# Substitutions in a minibinder against E. coli Cas6/Cse3/CasE

The target is the type I-E CRISPR-associated protein Cas6/Cse3/CasE from Escherichia coli.

Target sequence: MLISESAWEEMTCLFAPSLYFRLRANPIKTILDNQKRLDSKGNIKRCRVPLIKEAEQIAWLQRKLGNAARVEDVHPISERPQYFSGDGKSGKIQTVCFEGVITINDAPALIDLVQQGIGPAKSMGCGLLSLAPL

Starting minibinder sequence: DLKEEEKRDLEEFFDFLIRNASSEEERRVFEEFLEQFQEKFEDYEPGFYGAWVFKSEDGSAKLLFISHGPNVVFIIAFDNGKVMQFRLPLRR

The two are predicted to dock like this:
Amino acid sequence: MLISESAWEEMTCLFAPSLYFRLRANPIKTILDNQKRLDSKGNIKRCRVPLIKEAEQIAWLQRKLGNAARVEDVHPISERPQYFSGDGKSGKIQTVCFEGVITINDAPALIDLVQQGIGPAKSMGCGLLSLAPL
Amino acid sequence: DLKEEEKRDLEEFFDFLIRNASSEEERRVFEEFLEQFQEKFEDYEPGFYGAWVFKSEDGSAKLLFISHGPNVVFIIAFDNGKVMQFRLPLRR
Repeated sequence: MLISESAWEEMTCLFAPSLYFRLRANPIKTILDNQKRLDSKGNIKRCRVPLIKEAEQIAWLQRKLGNAARVEDVHPISERPQYFSGDGKSGKIQTVCFEGVITINDAPALIDLVQQGIGPAKSMGCGLLSLAPL
Repeated sequence: DLKEEEKRDLEEFFDFLIRNASSEEERRVFEEFLEQFQEKFEDYEPGFYGAWVFKSEDGSAKLLFISHGPNVVFIIAFDNGKVMQFRLPLRR
């Protein structure tokens, strides 16, 4: 081993490590149009609405992580709504910043999530899973 | 130069992996990761906070490099289910 002792105290592997994480996200759910208007295929139109309750936001996060990791501790912080327009569209995005601890359950799946991003509104700065050692 | 010292320390870690690979396939994967690290390192700044993902050419392995403060973490996952995890201190 050619690594300097002063630069490298130990090359110890943490088996199934817990990590600090941060994620800015747009937690939403899909609901049916409250006026039951129909789309071009004859189905009731669908609307996306933000999740406001913290318990629902945490459940959304755990669902998006799936088998990759388990949320051990998390504090969701709702942010001010952001308004946008472009391509003939306008809208409002309600973001939540999650900070906490996850435990890795399936490392390949977690690596894919880091690369792909989590949830919608990636173009608005959402979805990048940030990780740090404990 | 702190950037070059961190580069050397991280390259020594990849050299360690290559020397201790359990198979020729594993050794090739680690060599491919070293090449990707060297290419990406041009964008490295001392005190980098973040993560990089590298993938082997045949898709059999992935590496997650996490840098935060005085430490880096490597997580290497293989298609056969093998996982290697390392935490290395960097001089900062």

Every structure here is predicted, and every outcome comes from comparing computed interfaces rather than from measurement.

## 1. Asp9Met

Asp9, in the binder's first helix, has no steady partner on the target. With methionine in its place, the mutant comes out about level in the prediction, so the starting design remains the parent. The new side chain rests against target Met1, but a contact with the often mobile end of a chain may be worth little.

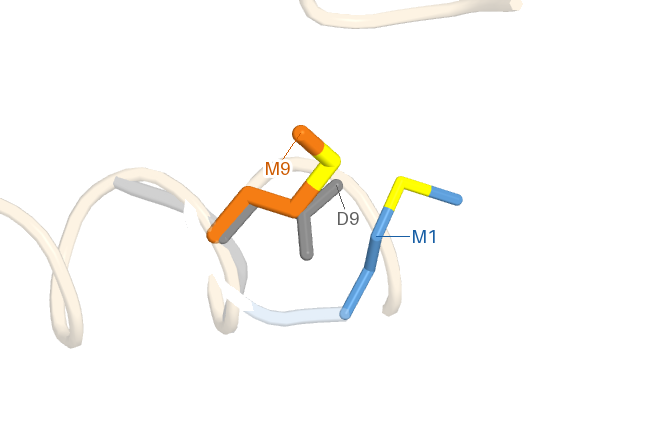
Asp9Met near target Met1, with the old side chain in gray, the new one in orange and the target in blue. Throughout, dashed lines are the polar contacts of just the one model drawn; the text counts only contacts that most of the models share.

## 2. Ala77Trp

Tryptophan replaces Ala77, which lies on the binder's third strand against target Ala107 and Pro108. This mutant comes out far behind and is dropped. The prediction cannot place it on the target with confidence, so there are no new contacts to trust. Alanine's methyl group probably lets the strand approach the target helix more closely than a bulky indole ring allows.

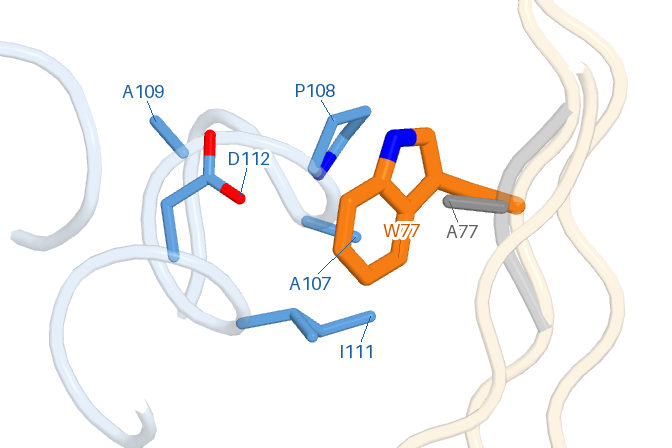
Ala77Trp with target Ala107, Pro108, Ile111 and Asp112.

## 3. Leu90Phe

On the binder's fourth strand, Leu90 makes no consistent contact with the target and is changed to phenylalanine. The prediction puts the mutant ahead, and it becomes the parent. Phe90 lies against target Ile3, Ala7 and Met11, while binder Phe13 also picks up Ile3. The larger ring seems to reach a nonpolar patch near the target's N-terminus that leucine does not hold.

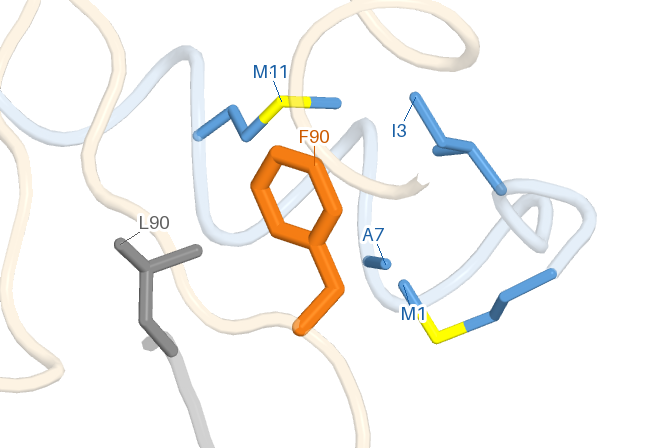
Leu90Phe among target Met1, Ile3, Ala7 and Met11.

## 4. Ser67Asp

Ser67, on the binder's second strand, only grazes target Pro133. Substituting aspartate leaves the mutant behind in the prediction, and serine stays. Asp67 finds no lasting partner. Elsewhere, binder Phe90 loses target Ile3 and Met11, although binder Leu88 gains Met11. A larger side chain may fit poorly here, with effects that spread along the interface.

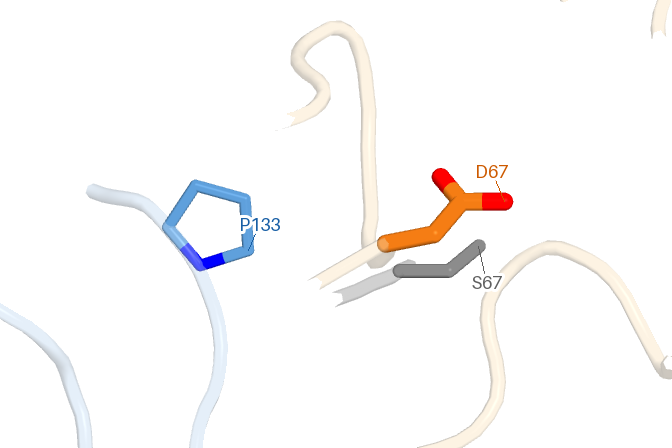
Ser67Asp and target Pro133.

## 5. Val73Glu

This substitution puts glutamate on the binder's third strand, where Val73 touches target Pro133. The mutant comes out behind and is not kept.

Glu73 meets target Pro17 instead. Binder Glu12 and Arg87 lose their hydrogen bonds to the backbone of target Met1 and Leu134, respectively, and binder Phe90 loses target Ile3. Valine favors strands and offers a nonpolar surface to the proline ring, so a flexible, charged replacement is probably a poorer match in both respects.

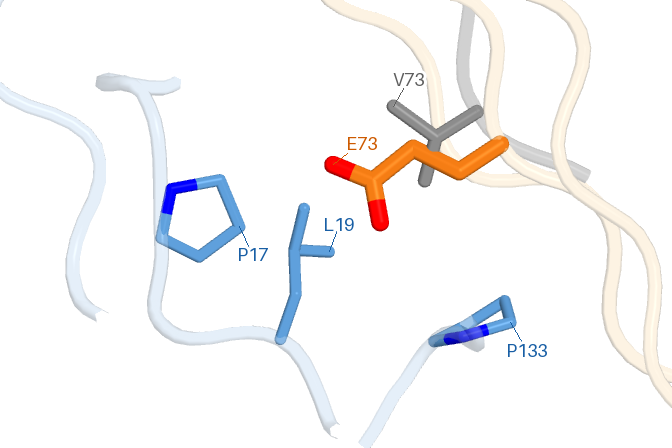
Val73Glu with target Pro17, Leu19 and Pro133.

## 6. Lys62Gln

Lys62, on the binder's second strand, lies along target Ile111 and forms a salt bridge with target Asp112. Changing it to glutamine puts the mutant far behind the parent, which is retained. No reliable bound arrangement emerges. Glutamine is polar but shorter and uncharged, which suggests that losing the charge pair is costly.

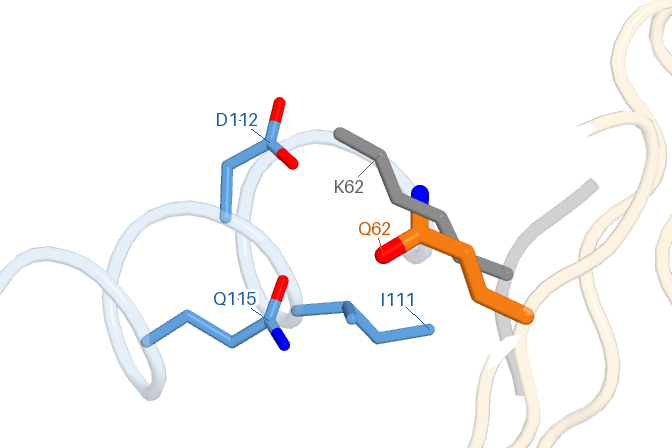
Lys62Gln beside target Ile111, Asp112 and Gln115.

## 7. Gly50Met

Methionine takes the place of Gly50, a residue on the binder's first strand that just brushes target Leu131. The prediction is essentially a tie, and the parent is unchanged. Met50 does not settle against the target, so its added bulk apparently goes unused. Binder Val53 loses target Val114, and binder Ile66 loses target Leu19 and Ala132, without a clear cost.

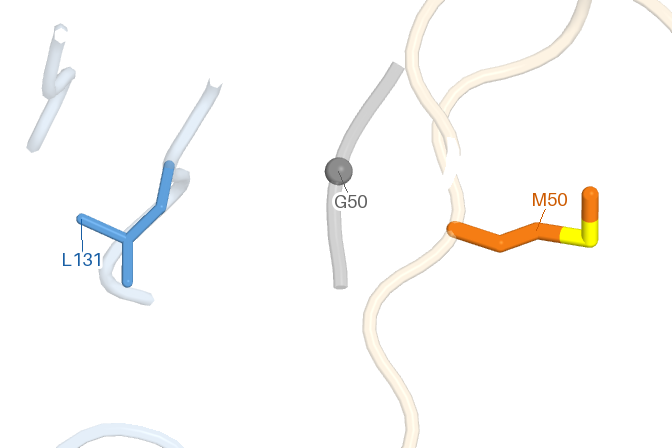
Gly50Met and target Leu131.

## 8. Ala77Tyr

Binder Ala77, which sits against target Pro108 in the current parent, now becomes tyrosine. The mutant falls far behind in the prediction and is discarded. As with tryptophan, its position on the target is uncertain. Even a single aromatic ring appears to need more room than this spot offers.

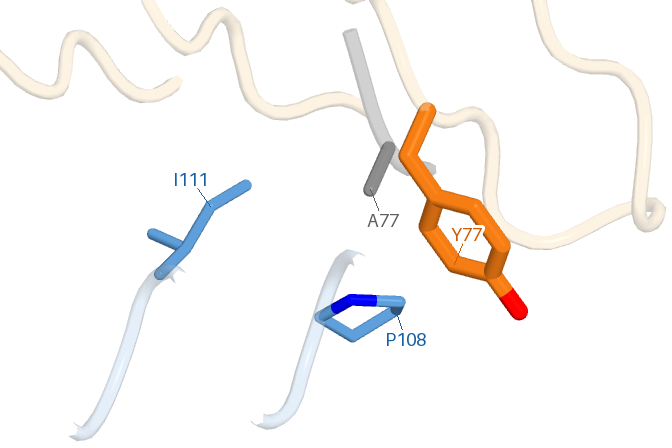
Ala77Tyr with target Pro108 and Ile111.

## 9. Lys62Leu

Leucine is substituted for binder Lys62, the partner of target Ile111 and Asp112. The result is far behind the parent, so lysine stays. Again, the predicted complex is too uncertain to read. Leucine could in principle keep a nonpolar contact with Ile111, but like glutamine it lacks a positive charge. Together, the two mutants point to the salt bridge as the important feature.

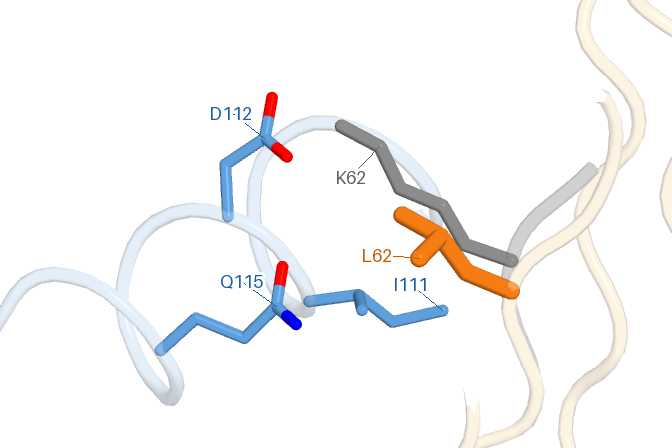
Lys62Leu beside target Ile111, Asp112 and Gln115.

## 10. Leu64Arg

Leu64, on the binder's second strand, nestles against Ile111 and Val114 of the target helix. With arginine there, the mutant comes out far behind and is set aside. The prediction finds no convincing way to dock it. A likely reason is that a charged group would have to shed water against a hydrophobic surface that offers little in return.

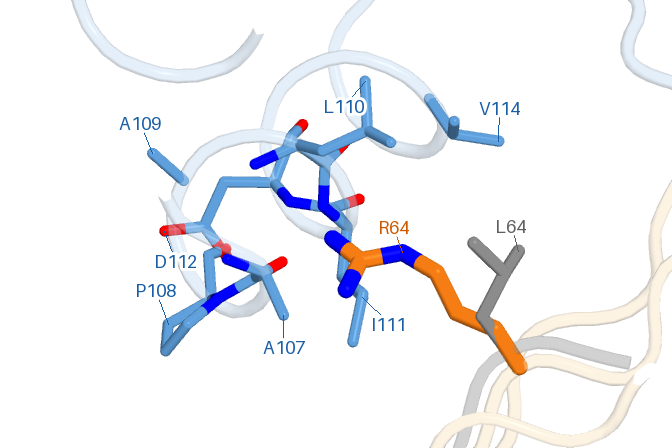
Leu64Arg along the target helix, including Ala107, Leu110, Ile111 and Val114.

## 11. Ser67Leu

Binder Ser67, with its glancing contact to target Pro133, is changed to leucine. In the prediction this mutant lands behind, and the parent stands. Leu67 has no regular contact with the target, although binder His68 gains one with Pro133. The contacts do not explain the setback. Since both a charged and a nonpolar replacement trail serine, its small size may be what matters.

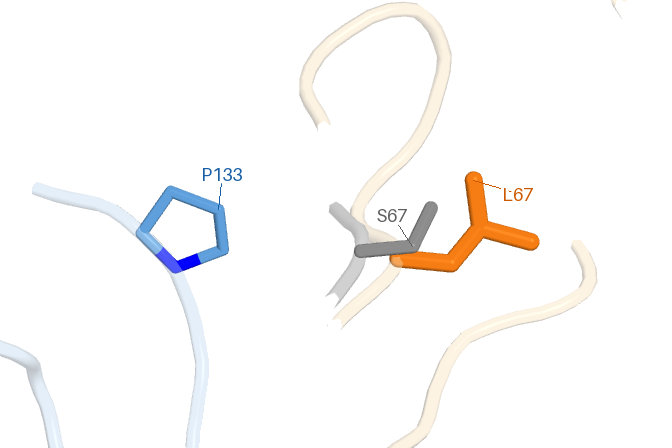
Ser67Leu and target Pro133.

## 12. Ala51Gln

Ala51, on the binder's first strand, makes only faint contact with target Val114 and is replaced by glutamine. This mutant comes out ahead and becomes the parent, carrying Leu90Phe with it.

Gln51 hydrogen-bonds to the backbone of target Leu129 and Leu131, and binder His68 gains target Pro133. Glutamine's amide can both donate and accept hydrogen bonds, which alanine's methyl group cannot. These gains plausibly outweigh the losses near the target's N-terminus, where binder Glu12 no longer rests on Met1 and binder Phe90 leaves Ile3 and Met11.

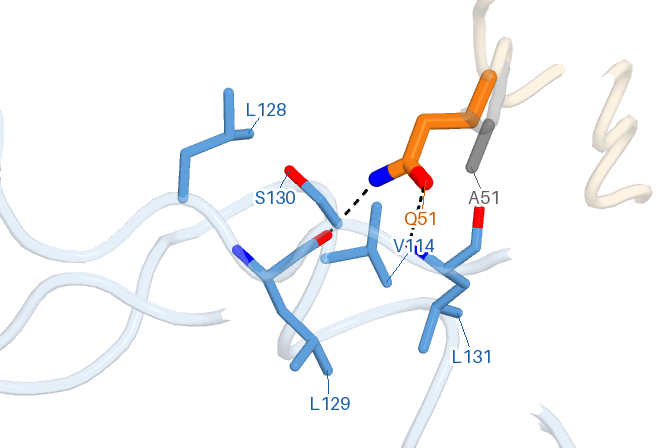
Ala51Gln with target Val114, Leu129, Ser130 and Leu131.

## 13. Ala77Lys

Lysine replaces binder Ala77, still in contact with target Pro108. The prediction places the mutant far behind, and alanine is kept. No dependable complex is obtained. A flexible, charged chain fares like the two aromatic rings, so the simplest reading is that all three are too large.

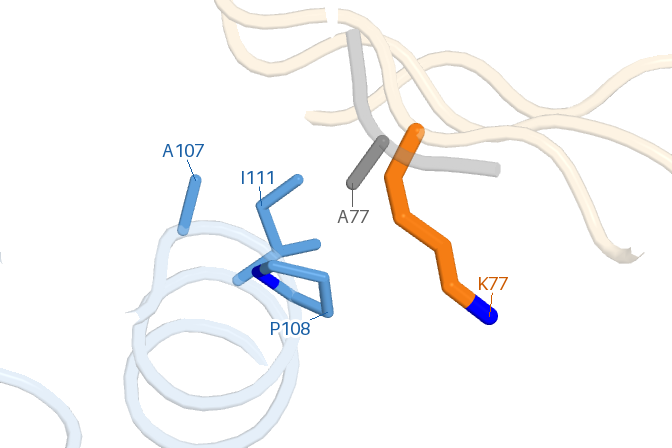
Ala77Lys with target Ala107, Pro108 and Ile111.

## 14. Lys82Phe

Lys82, on the binder's fourth strand, has no persistent contact with the target. Its phenylalanine mutant comes out far behind and is not carried forward. Phe82 does not engage the target either, and binder Phe13 gains a contact with target Met11, so the interface contacts leave the drop unexplained. An effect on the binder's own fold is one possibility.

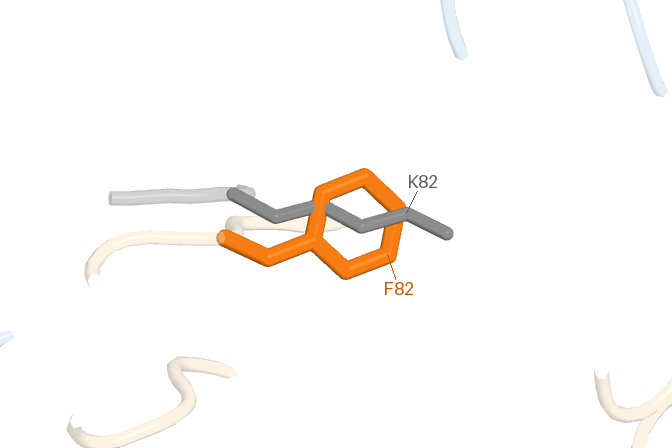
Lys82Phe, with no target residue near enough to be drawn.

## 15. Phe16Glu

In the binder's first helix, Phe16 leans on target Ser4, Glu5 and Trp8, and here it becomes glutamate. Mutant and parent come out roughly even, so phenylalanine remains. Glu16 touches target Ile3 and Trp8, while binder Phe90 regains target Ile3 and Met11. This end of the target may be adaptable enough to trade one set of contacts for another.

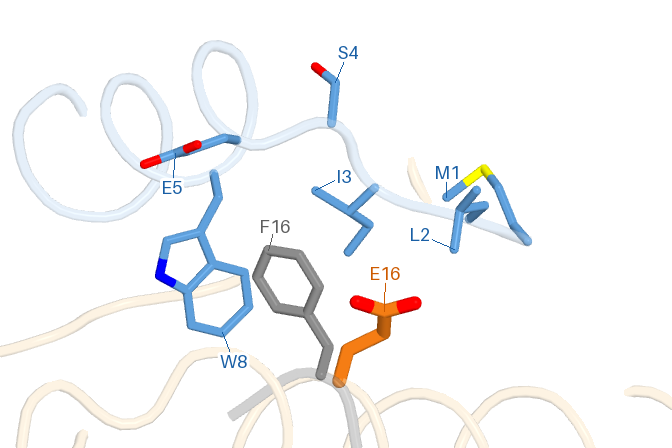
Phe16Glu among target Ile3, Ser4, Glu5 and Trp8.

## 16. Pro89Arg

Arginine is substituted for Pro89, which sits on the binder's fourth strand without a steady hold on the target. The mutant moves ahead in the prediction and is kept.

Arg89 lies against target Glu9 and Glu10, forming salt bridges and backbone-to-backbone hydrogen bonds with both. The binder also shifts on the target. Its Asp9 now touches target Ala7, and its Glu12 touches target Ser6 and hydrogen-bonds to the Ala7 backbone. In exchange, binder Lys55 loses its hydrogen bond to target Gln115, and binder Phe86 leaves target Trp8.

Two effects probably contribute. Removing proline frees a backbone NH for strand pairing, and arginine brings a positive charge to an acidic stretch. This one mutant cannot separate them.

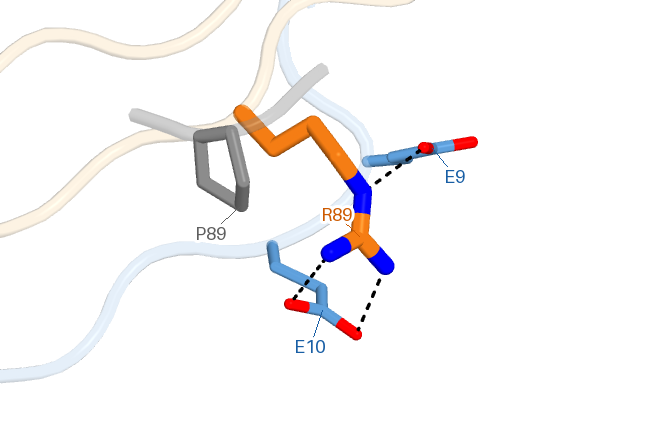
Pro89Arg with target Glu9 and Glu10.

## What the target wants from a binder

The best design combines Leu90Phe, Ala51Gln and Pro89Arg. It comes out far ahead of the starting design, and its interface is predicted with confidence.

Final sequence: DLKEEEKRDLEEFFDFLIRNASSEEERRVFEEFLEQFQEKFEDYEPGFYGQWVFKSEDGSAKLLFISHGPNVVFIIAFDNGKVMQFRLRFRR

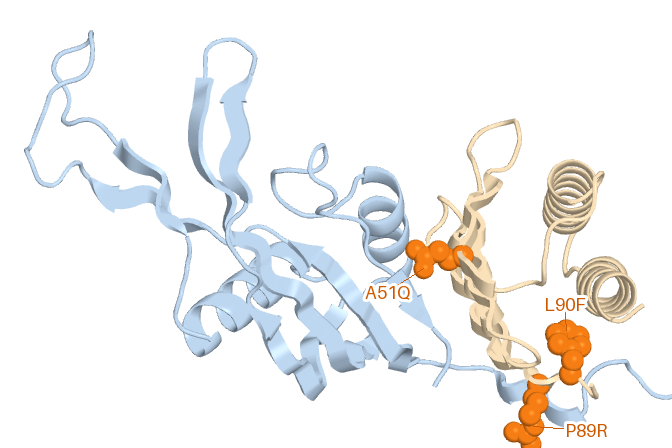
The final complex, with the target in pale blue, the binder in pale orange and the side chains that differ from the start as orange spheres.

Along the target's N-terminal region, the predictions favor strand pairing. Binder Gln85, Arg87, Arg89 and Arg91 form backbone hydrogen bonds with the stretch from target Ala7 to Leu14, and the last two add salt bridges to its glutamates. Phenylalanine is preferred to leucine at binder position 90, although its partners vary and end up as target Ala7 and Trp8.

At the target helix, the predictions favor a small residue at binder position 77 against Pro108, a hydrophobic one at 64 against Ile111 and Val114, and a positive one at 62 opposite Asp112. Near the target's C-terminus, they favor an amide at binder position 51 that reaches the backbone, and nonpolar valine at 73 against Pro133.

The binder changes they disfavor are bulk at 77, arginine at 64, glutamate at 73, loss of the charge at 62 and proline at 89. They also favor keeping Ser67 and Lys82, even though these residues have little or no contact with the target.